The surface that this antibody covers on the ribosomal silencing factor RsfS, from Eubacteriales, has three parts: a hydrophobic patch where helices meet a sheet, a run of strands mixing greasy and charged side chains, and a loop with isoleucines flanked by aspartates. The binder is an Fv, and each variant of it is compared with the running best. Every structure and effect described here comes from a computer model's assessment of the interface, with nothing measured.

The target sequence is: MEISERAKRIAEILDNKKAQDIVILKVADMTIISDYFVVASAPNVSHVQTLAEEVQLKLREEEGASPIRTEGEREGRWVVIDYGDVLVHIFHKEERGFYQLERLWKVEGNFYDYSAEHKEQ

The starting Fv is: VH: QVQLVQSGAEVKKPGASVKVSCKASGYTSLFQIDHWVRQAPGQGLEWMGRIYLPIGLTKYAPRLQDRVTMTRDTSTSTVYMELSSLRSEDTAVYYCARDTPRVIAFGYWGQGTTVTVSS VL: DVVMTQSPLSLPVTLGQPASISCKSSQSLKKSKGNTYRNWFQQRPGQSPRRLIYESSSRDSGVPDRFSGSGSGTDFTLKISRVEAEDVGVYYCMQMSRQDTTFGQGTRLEIK

In silico complex, binder last:
């Protein structure tokens, strides 16, 4: 699976800030919403908010990129950051377990388990 | 299999608003896009806008942007389209449509809702 | 806005004969330039529209193989190899992107 540099970088930013269960889905052939979903979770509201802030900070610093829209940052339970070509989903772990977004969008050859491929020892 | 069931016909006066509902039945995914399309009598199809259900992210046709609002209630699998400042030209059948999972677009269509705007 | 132009707008056809409907977009609809999709819809009298062809050439579930789609760039075509009585209705081409969705004017197919 080919993964855009922006999607990879967002996953790395999330991983550096200890996000859990980071996955990348290539969805360009499945929806008009975005080309990639980058999905991650965190154990509490404060951590979810920190992840969302860090992604936005780093992309602005490195690419001059600002999101088209964000949702859910104040609540910190399900944050969506829309960059157009990449849609970032950051869940509180309870919501992640409930929605299981990757089960809905995963097909042969479109899924990358970033956290599994980048485990720390 | 998804079925989209829309609210009943409406008769409105110019200047009023109308709110049409579209409820999905059967197994549905939260992570889908719904569209609204209208068809004036004897005319073709006009796209009004879409909503991405999980977060309520909307995109509206520029000609309608100032008058249309789309919302959703994920707990009831229902999407709403509200059109304000109605004119006689808004008389039409209003359809909701939904993208098919993994195969886009407009795979499912509602039965249509007739809205008549008359003095 | 992408304008979709269909021809013909009215298409009388003899039963069993082929039919062809053309659709032209005002700008290229190449998928490699983002999420731009091309579909064909059928609307039988008194019914909601039904998807026939998605992504230019793929038939939707339950669509007879006498329907076929083709095309690229700005031009695409819906063909019916042998028109049947049940094919009466209005046919619409459509493009969809992140920016907008637009339909052609419709082509009314009827039996002579």

Residues are numbered sequentially along each chain, without an antibody numbering scheme. Binder residues are marked heavy or light.

The first variant is heavy p.Ser29Phe/p.Arg102Tyr/p.Ile104Gln. At the start, heavy Ser29 in CDR-H1 rests against target Leu104. In CDR-H3, heavy Arg102 hydrogen bonds to the backbone of target Lys106 and touches Val107, while heavy Ile104 lies against target Met30 and Thr31. The variant ranks about level with the start, which remains the running best. Neither new aromatic ring finds a lasting partner, while the glutamine touches target Met30 and hydrogen bonds to its backbone. The lost contacts may matter little, or gains and losses may cancel.

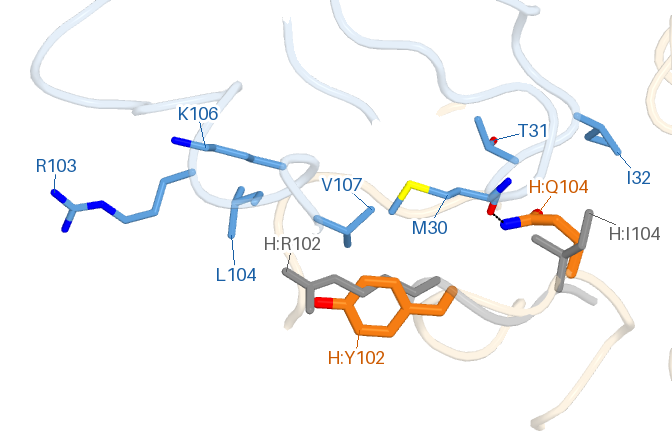
Heavy p.Arg102Tyr/p.Ile104Gln near target Met30, Thr31, Lys106 and Val107, with old side chains in gray, new ones in orange and target residues in blue. The close-ups each come from a single predicted structure, whose polar contacts are dashed; the description keeps to bonds found in a majority of the models.

Light p.Asn35Asp alters a CDR-L1 residue that touches target Ala28 and hydrogen bonds to the backbone of Thr31. The prediction is essentially unchanged, and the replacement is not kept. The aspartate sits near the like charges of target Asp29 and Asp35, while light Arg98 gains a hydrogen bond to the backbone of target Gly84. That bond might offset some repulsion.

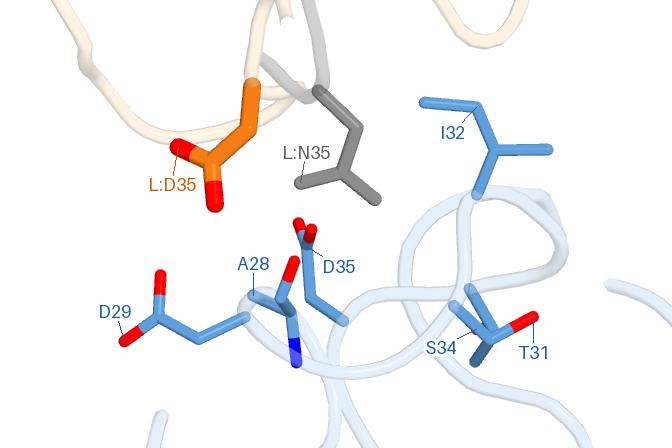
Light p.Asn35Asp beside target Ala28, Asp29, Thr31 and Asp35.

In CDR-H2, heavy p.Tyr52Val replaces a ring that leans on target Ile33. This variant scores far above the start and becomes the running best. Valine still reaches target Ile33, but the contacts around it change. Heavy Phe31 leaves target Tyr99 and Leu104 for Ile33 and Phe37, and heavy Leu30 picks up target Leu104. A likely reading is that the smaller side chain gives heavy Phe31 room to settle into the hydrophobic patch.

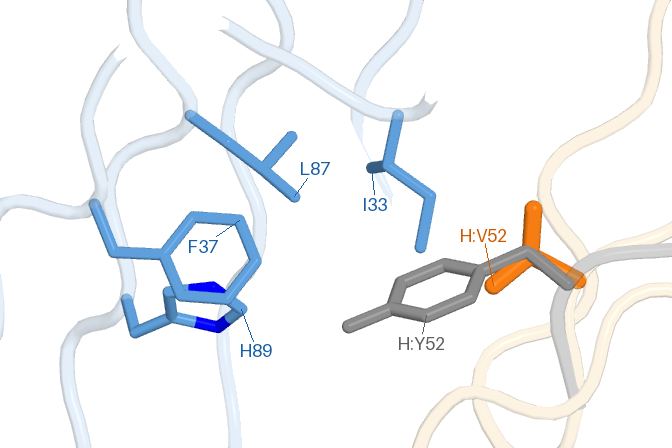
Heavy p.Tyr52Val with target Ile33, Phe37, Leu87 and His89.

Heavy p.Phe31Ile changes that phenylalanine, now surrounded by target Ile33, Phe37, Trp78, His89, Leu101 and Trp105. Predicted binding is much weaker, so phenylalanine stays. Isoleucine retains target Trp78, Leu101 and Trp105 but misses the rest. Being hydrophobic is apparently not enough here, and the site seems to need the reach and flat face of a ring.

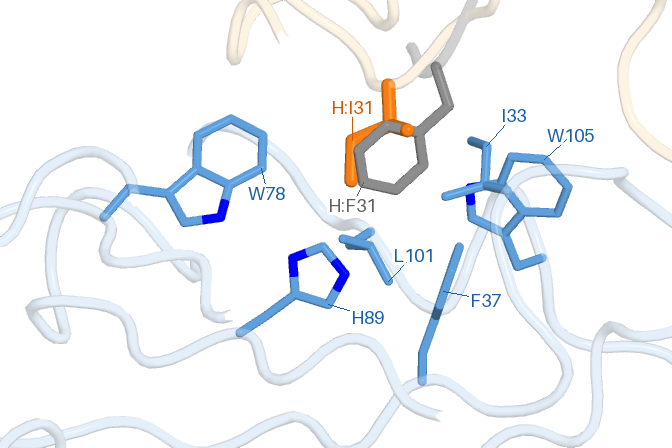
Heavy p.Phe31Ile among target Ile33, Phe37, Trp78, His89, Leu101 and Trp105.

Heavy p.Leu30Phe/p.Ile55Phe/p.Arg102Tyr puts a ring into each heavy-chain CDR. Beforehand, heavy Leu30 touches target Tyr99 and Leu104, heavy Ile55 touches target Trp78 and Val80, and heavy Arg102 hydrogen bonds to the backbone of target Leu104. The calculation strongly disfavors the combination, and it is dropped. Each new ring keeps the old partners and adds to them, yet heavy Phe31 loses target Phe37 and His89, and heavy Ile33 loses target Ile32. The added bulk may disturb the fit of its neighbors, though no single replacement can be blamed.

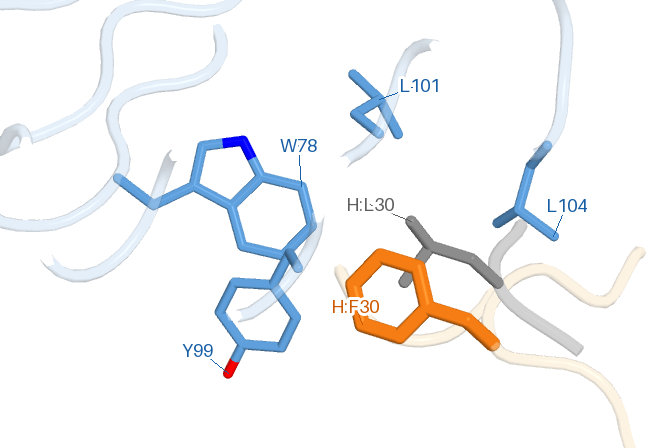
Heavy p.Leu30Phe with target Trp78, Tyr99, Leu101 and Leu104.

The next variant spans both chains: heavy p.Leu30Asn/heavy p.Phe31Pro/light p.Arg98Gly. The two heavy residues cover the hydrophobic patch. Light Arg98, in CDR-L3, forms a salt bridge with target Asp35, touches Ile32 and Gly84, and hydrogen bonds to the Gly84 backbone. The variant ranks far worse and is set aside. The model cannot place this binder with confidence, so there are no new contacts to interpret. Removing hydrophobic and charged anchors together probably leaves too little to define a position.

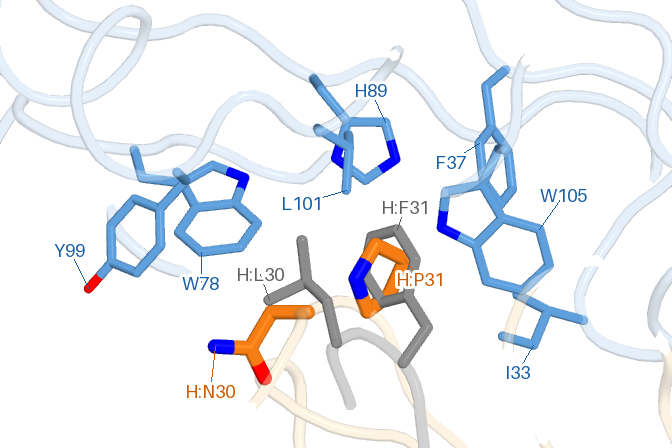
Heavy p.Leu30Asn/p.Phe31Pro with target Ile33, Trp78, Tyr99, Leu101 and Trp105.

Heavy p.Leu57Thr concerns the strands, where the leucine lies against target Arg69 and Leu87. It comes out behind in the prediction, and leucine is retained. Threonine makes a hydrogen bond to target Asp82, but heavy Ile55 shifts from target Trp78 toward Glu71, and heavy Thr58 loses its hydrogen bond to target Arg69. A new polar bond, which must compete with water, seems not to repay the lost packing.

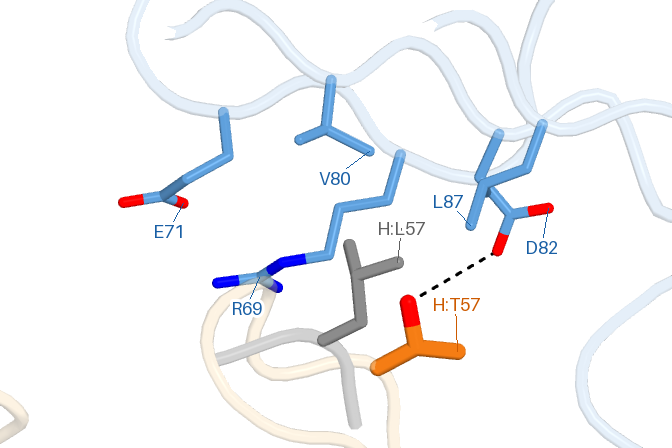
Heavy p.Leu57Thr near target Arg69, Glu71, Val80, Asp82 and Leu87.

Light p.Arg98Leu changes only the arginine that pairs with target Asp35 and contacts Ile32 and Gly84. It scores far below the running best and is not carried forward. The binder shifts on the target, leaving the leucine just grazing target Phe98 and Tyr99, and both heavy Ile33 and heavy Arg50 lose target Ile32. This suggests that the arginine's charge and hydrogen bonding help hold the whole Fv in register.

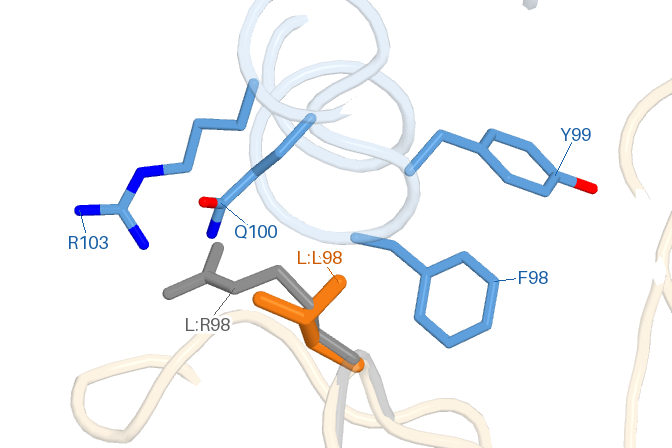
Light p.Arg98Leu near target Phe98, Tyr99, Gln100 and Arg103, with the previous binder superimposed on the new pose.

Heavy p.Gly56Asp adds a side chain where CDR-H2 only brushes target Arg69 and Glu71. The result ranks far worse, so glycine remains. The new residue hydrogen bonds through its backbone to target Arg69, but heavy Thr58 loses its bond to that arginine and heavy Leu57 loses target Leu87. Glycine may allow a loop shape that aspartate resists, and the nearby charge of target Glu71 could add to the cost.

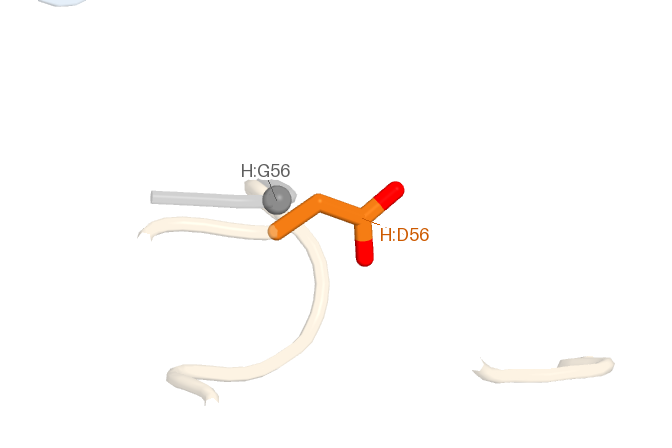
Heavy p.Gly56Asp, with no target residue near enough to be drawn.

Heavy p.Leu30Lys/heavy p.Val103Phe/light p.Tyr37Phe involves three different loops. Heavy Leu30 contacts target Tyr99 and Leu104, heavy Val103 has no consistent partner, and light Tyr37 touches target Ile32. Predicted binding is much stronger, and all three replacements enter the running best. The lysine lies along target Phe98 and Tyr99 and hydrogen bonds to the Phe98 backbone, a role that suits a long greasy stem with a polar tip. Heavy Phe103 reaches target Trp105, and light Phe37 spreads across the target loop from Asp29 to Ile32. These gains apparently outweigh losses that include the contacts of heavy Phe31 with target Phe37 and His89, but this variant alone cannot divide the credit.

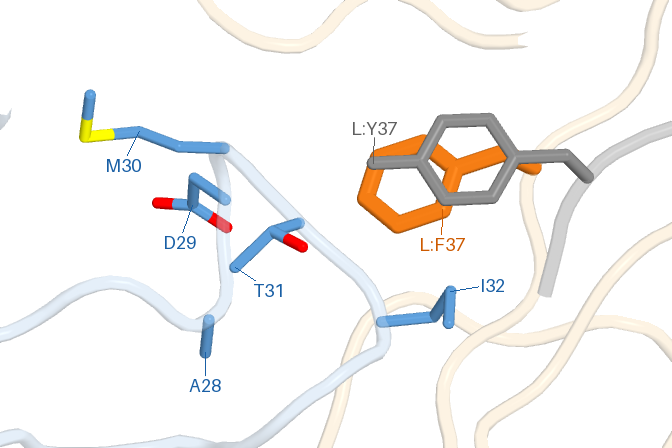
Light p.Tyr37Phe beside the target loop from Ala28 to Ile32.

Heavy p.Phe103Val reverses one of those replacements, removing the ring that meets target Trp105. It ranks worse, and phenylalanine is kept. Valine again finds no stable contact, and new hydrogen bonds from light Asn35 to target Ala28 and Asp29 do not make up the difference. The ring therefore appears to contribute in its own right, probably by spanning a gap that valine cannot.

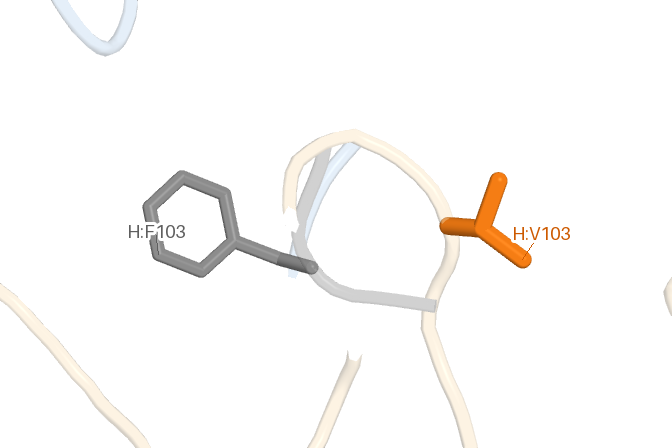
Heavy p.Phe103Val, with the previous binder superimposed on the new pose and no target residue close enough to show.

Heavy p.Arg50Tyr exchanges a CDR-H2 arginine that rests on target Ile32. The calculation favors this variant, making it the running best. Tyrosine covers both target Ile32 and Ile33 and hydrogen bonds to Arg69, while light Arg98 gains contact with target Ile32 and Ser34. The ring plausibly suits the isoleucines, and its hydroxyl offers target Arg69 a partner where there had been another positive charge.

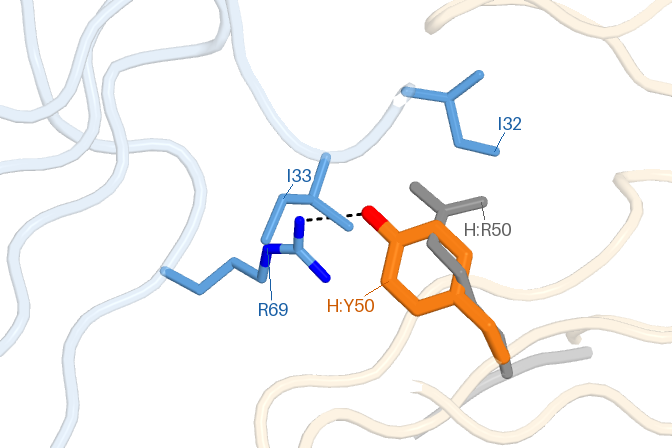
Heavy p.Arg50Tyr with target Ile32, Ile33 and Arg69.

Heavy p.Val52Tyr restores the starting residue at a position where valine now makes only glancing contact with target Ile33. It comes out far behind in the prediction, so valine stays. Tyrosine sits against target Ile33, but heavy Phe31 loses target Trp105 and returns to Tyr99 and Leu104. This mirrors the earlier exchange and supports the idea that a large residue here pushes heavy Phe31 out of its preferred seat.

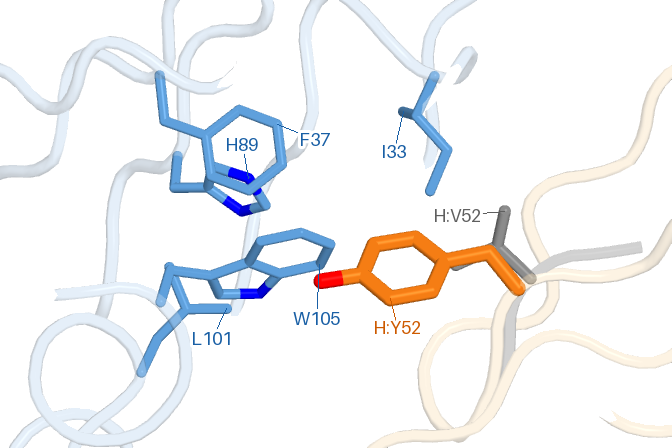
Heavy p.Val52Tyr with target Ile33, Phe37, His89, Leu101 and Trp105.

Heavy p.Phe31Leu/heavy p.Phe103Ile/light p.Phe37Leu turns three rings into aliphatic side chains. In the running best, heavy Phe31 touches target Ile33, Trp78, Leu101 and Trp105, heavy Phe103 touches target Leu104 and Trp105, and light Phe37 covers target Asp29 to Ile32. The variant is strongly disfavored by the calculation, and the rings remain. Heavy Leu31 trades target Ile33 for Leu104, heavy Ile103 keeps only target Trp105, and light Leu37 keeps only target Asp29 and Met30. Reduced coverage is the likely cause, though each position's share is unknown.

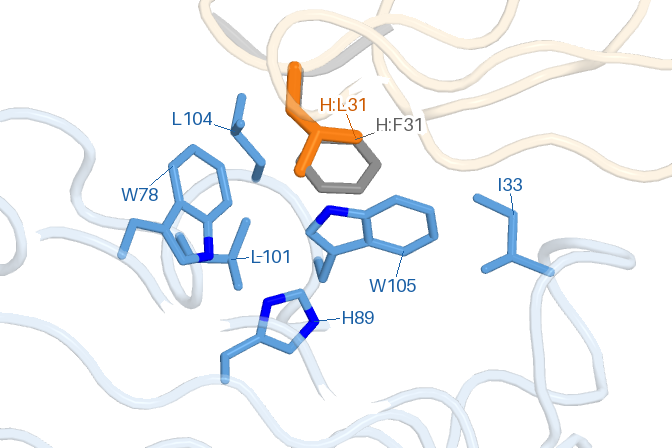
Heavy p.Phe31Leu among target Ile33, Trp78, Leu101, Leu104 and Trp105.

Heavy p.Phe103Trp enlarges the ring lying against target Leu104 and Trp105. It scores about the same as the running best, which is left unchanged. Tryptophan keeps both partners, reaches target Met30 and hydrogen bonds to the backbone of Leu104. The extra contacts bring no clear benefit, perhaps because phenylalanine already supplies what matters here.

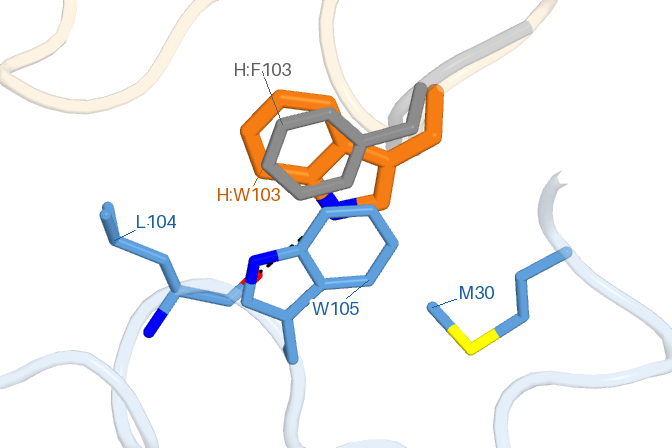
Heavy p.Phe103Trp with target Met30, Leu104 and Trp105.

The best design overall carries heavy p.Leu30Lys/p.Arg50Tyr/p.Tyr52Val/p.Val103Phe and light p.Tyr37Phe. It ranks far better than the start, and its interface is predicted with confidence.

Its sequence is: VH: QVQLVQSGAEVKKPGASVKVSCKASGYTSKFQIDHWVRQAPGQGLEWMGYIVLPIGLTKYAPRLQDRVTMTRDTSTSTVYMELSSLRSEDTAVYYCARDTPRFIAFGYWGQGTTVTVSS VL: DVVMTQSPLSLPVTLGQPASISCKSSQSLKKSKGNTFRNWFQQRPGQSPRRLIYESSSRDSGVPDRFSGSGSGTDFTLKISRVEAEDVGVYYCMQMSRQDTTFGQGTRLEIK

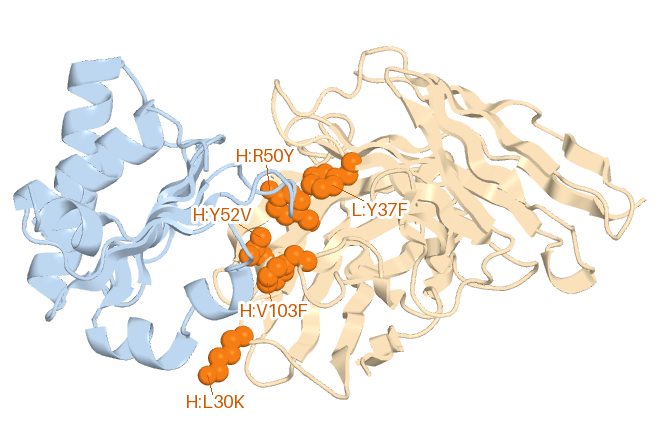
The whole final complex, with the target in pale blue, the binder in pale orange and side chains that differ from the start as orange spheres.

At the hydrophobic patch of RsfS, the predictions favor a phenylalanine at heavy 31, seated among target Ile33, Trp78, Leu101 and Trp105, with a small residue such as valine at heavy 52 to leave it room. An aromatic at heavy 103, either phenylalanine or tryptophan, extends the coverage over target Leu104 and Trp105.

Along the target loop, they favor tyrosine at heavy 50, which links target Ile32 and Ile33 to Arg69, and arginine at light 98, which pairs with target Asp35. Over the strands, they prefer glycine at heavy 56 and leucine at heavy 57. Heavy Lys30 and light Phe37 fit well in the model, although neither is tested alone.

The changes to avoid, by these predictions, are trimming the key rings to aliphatic side chains, crowding heavy 52, removing the arginine at light 98, and putting aspartate at heavy 56 or threonine at heavy 57. Adding bulk at several positions merely to touch more of the target is also a poor bet, since a new contact can come at the expense of a neighbor's fit.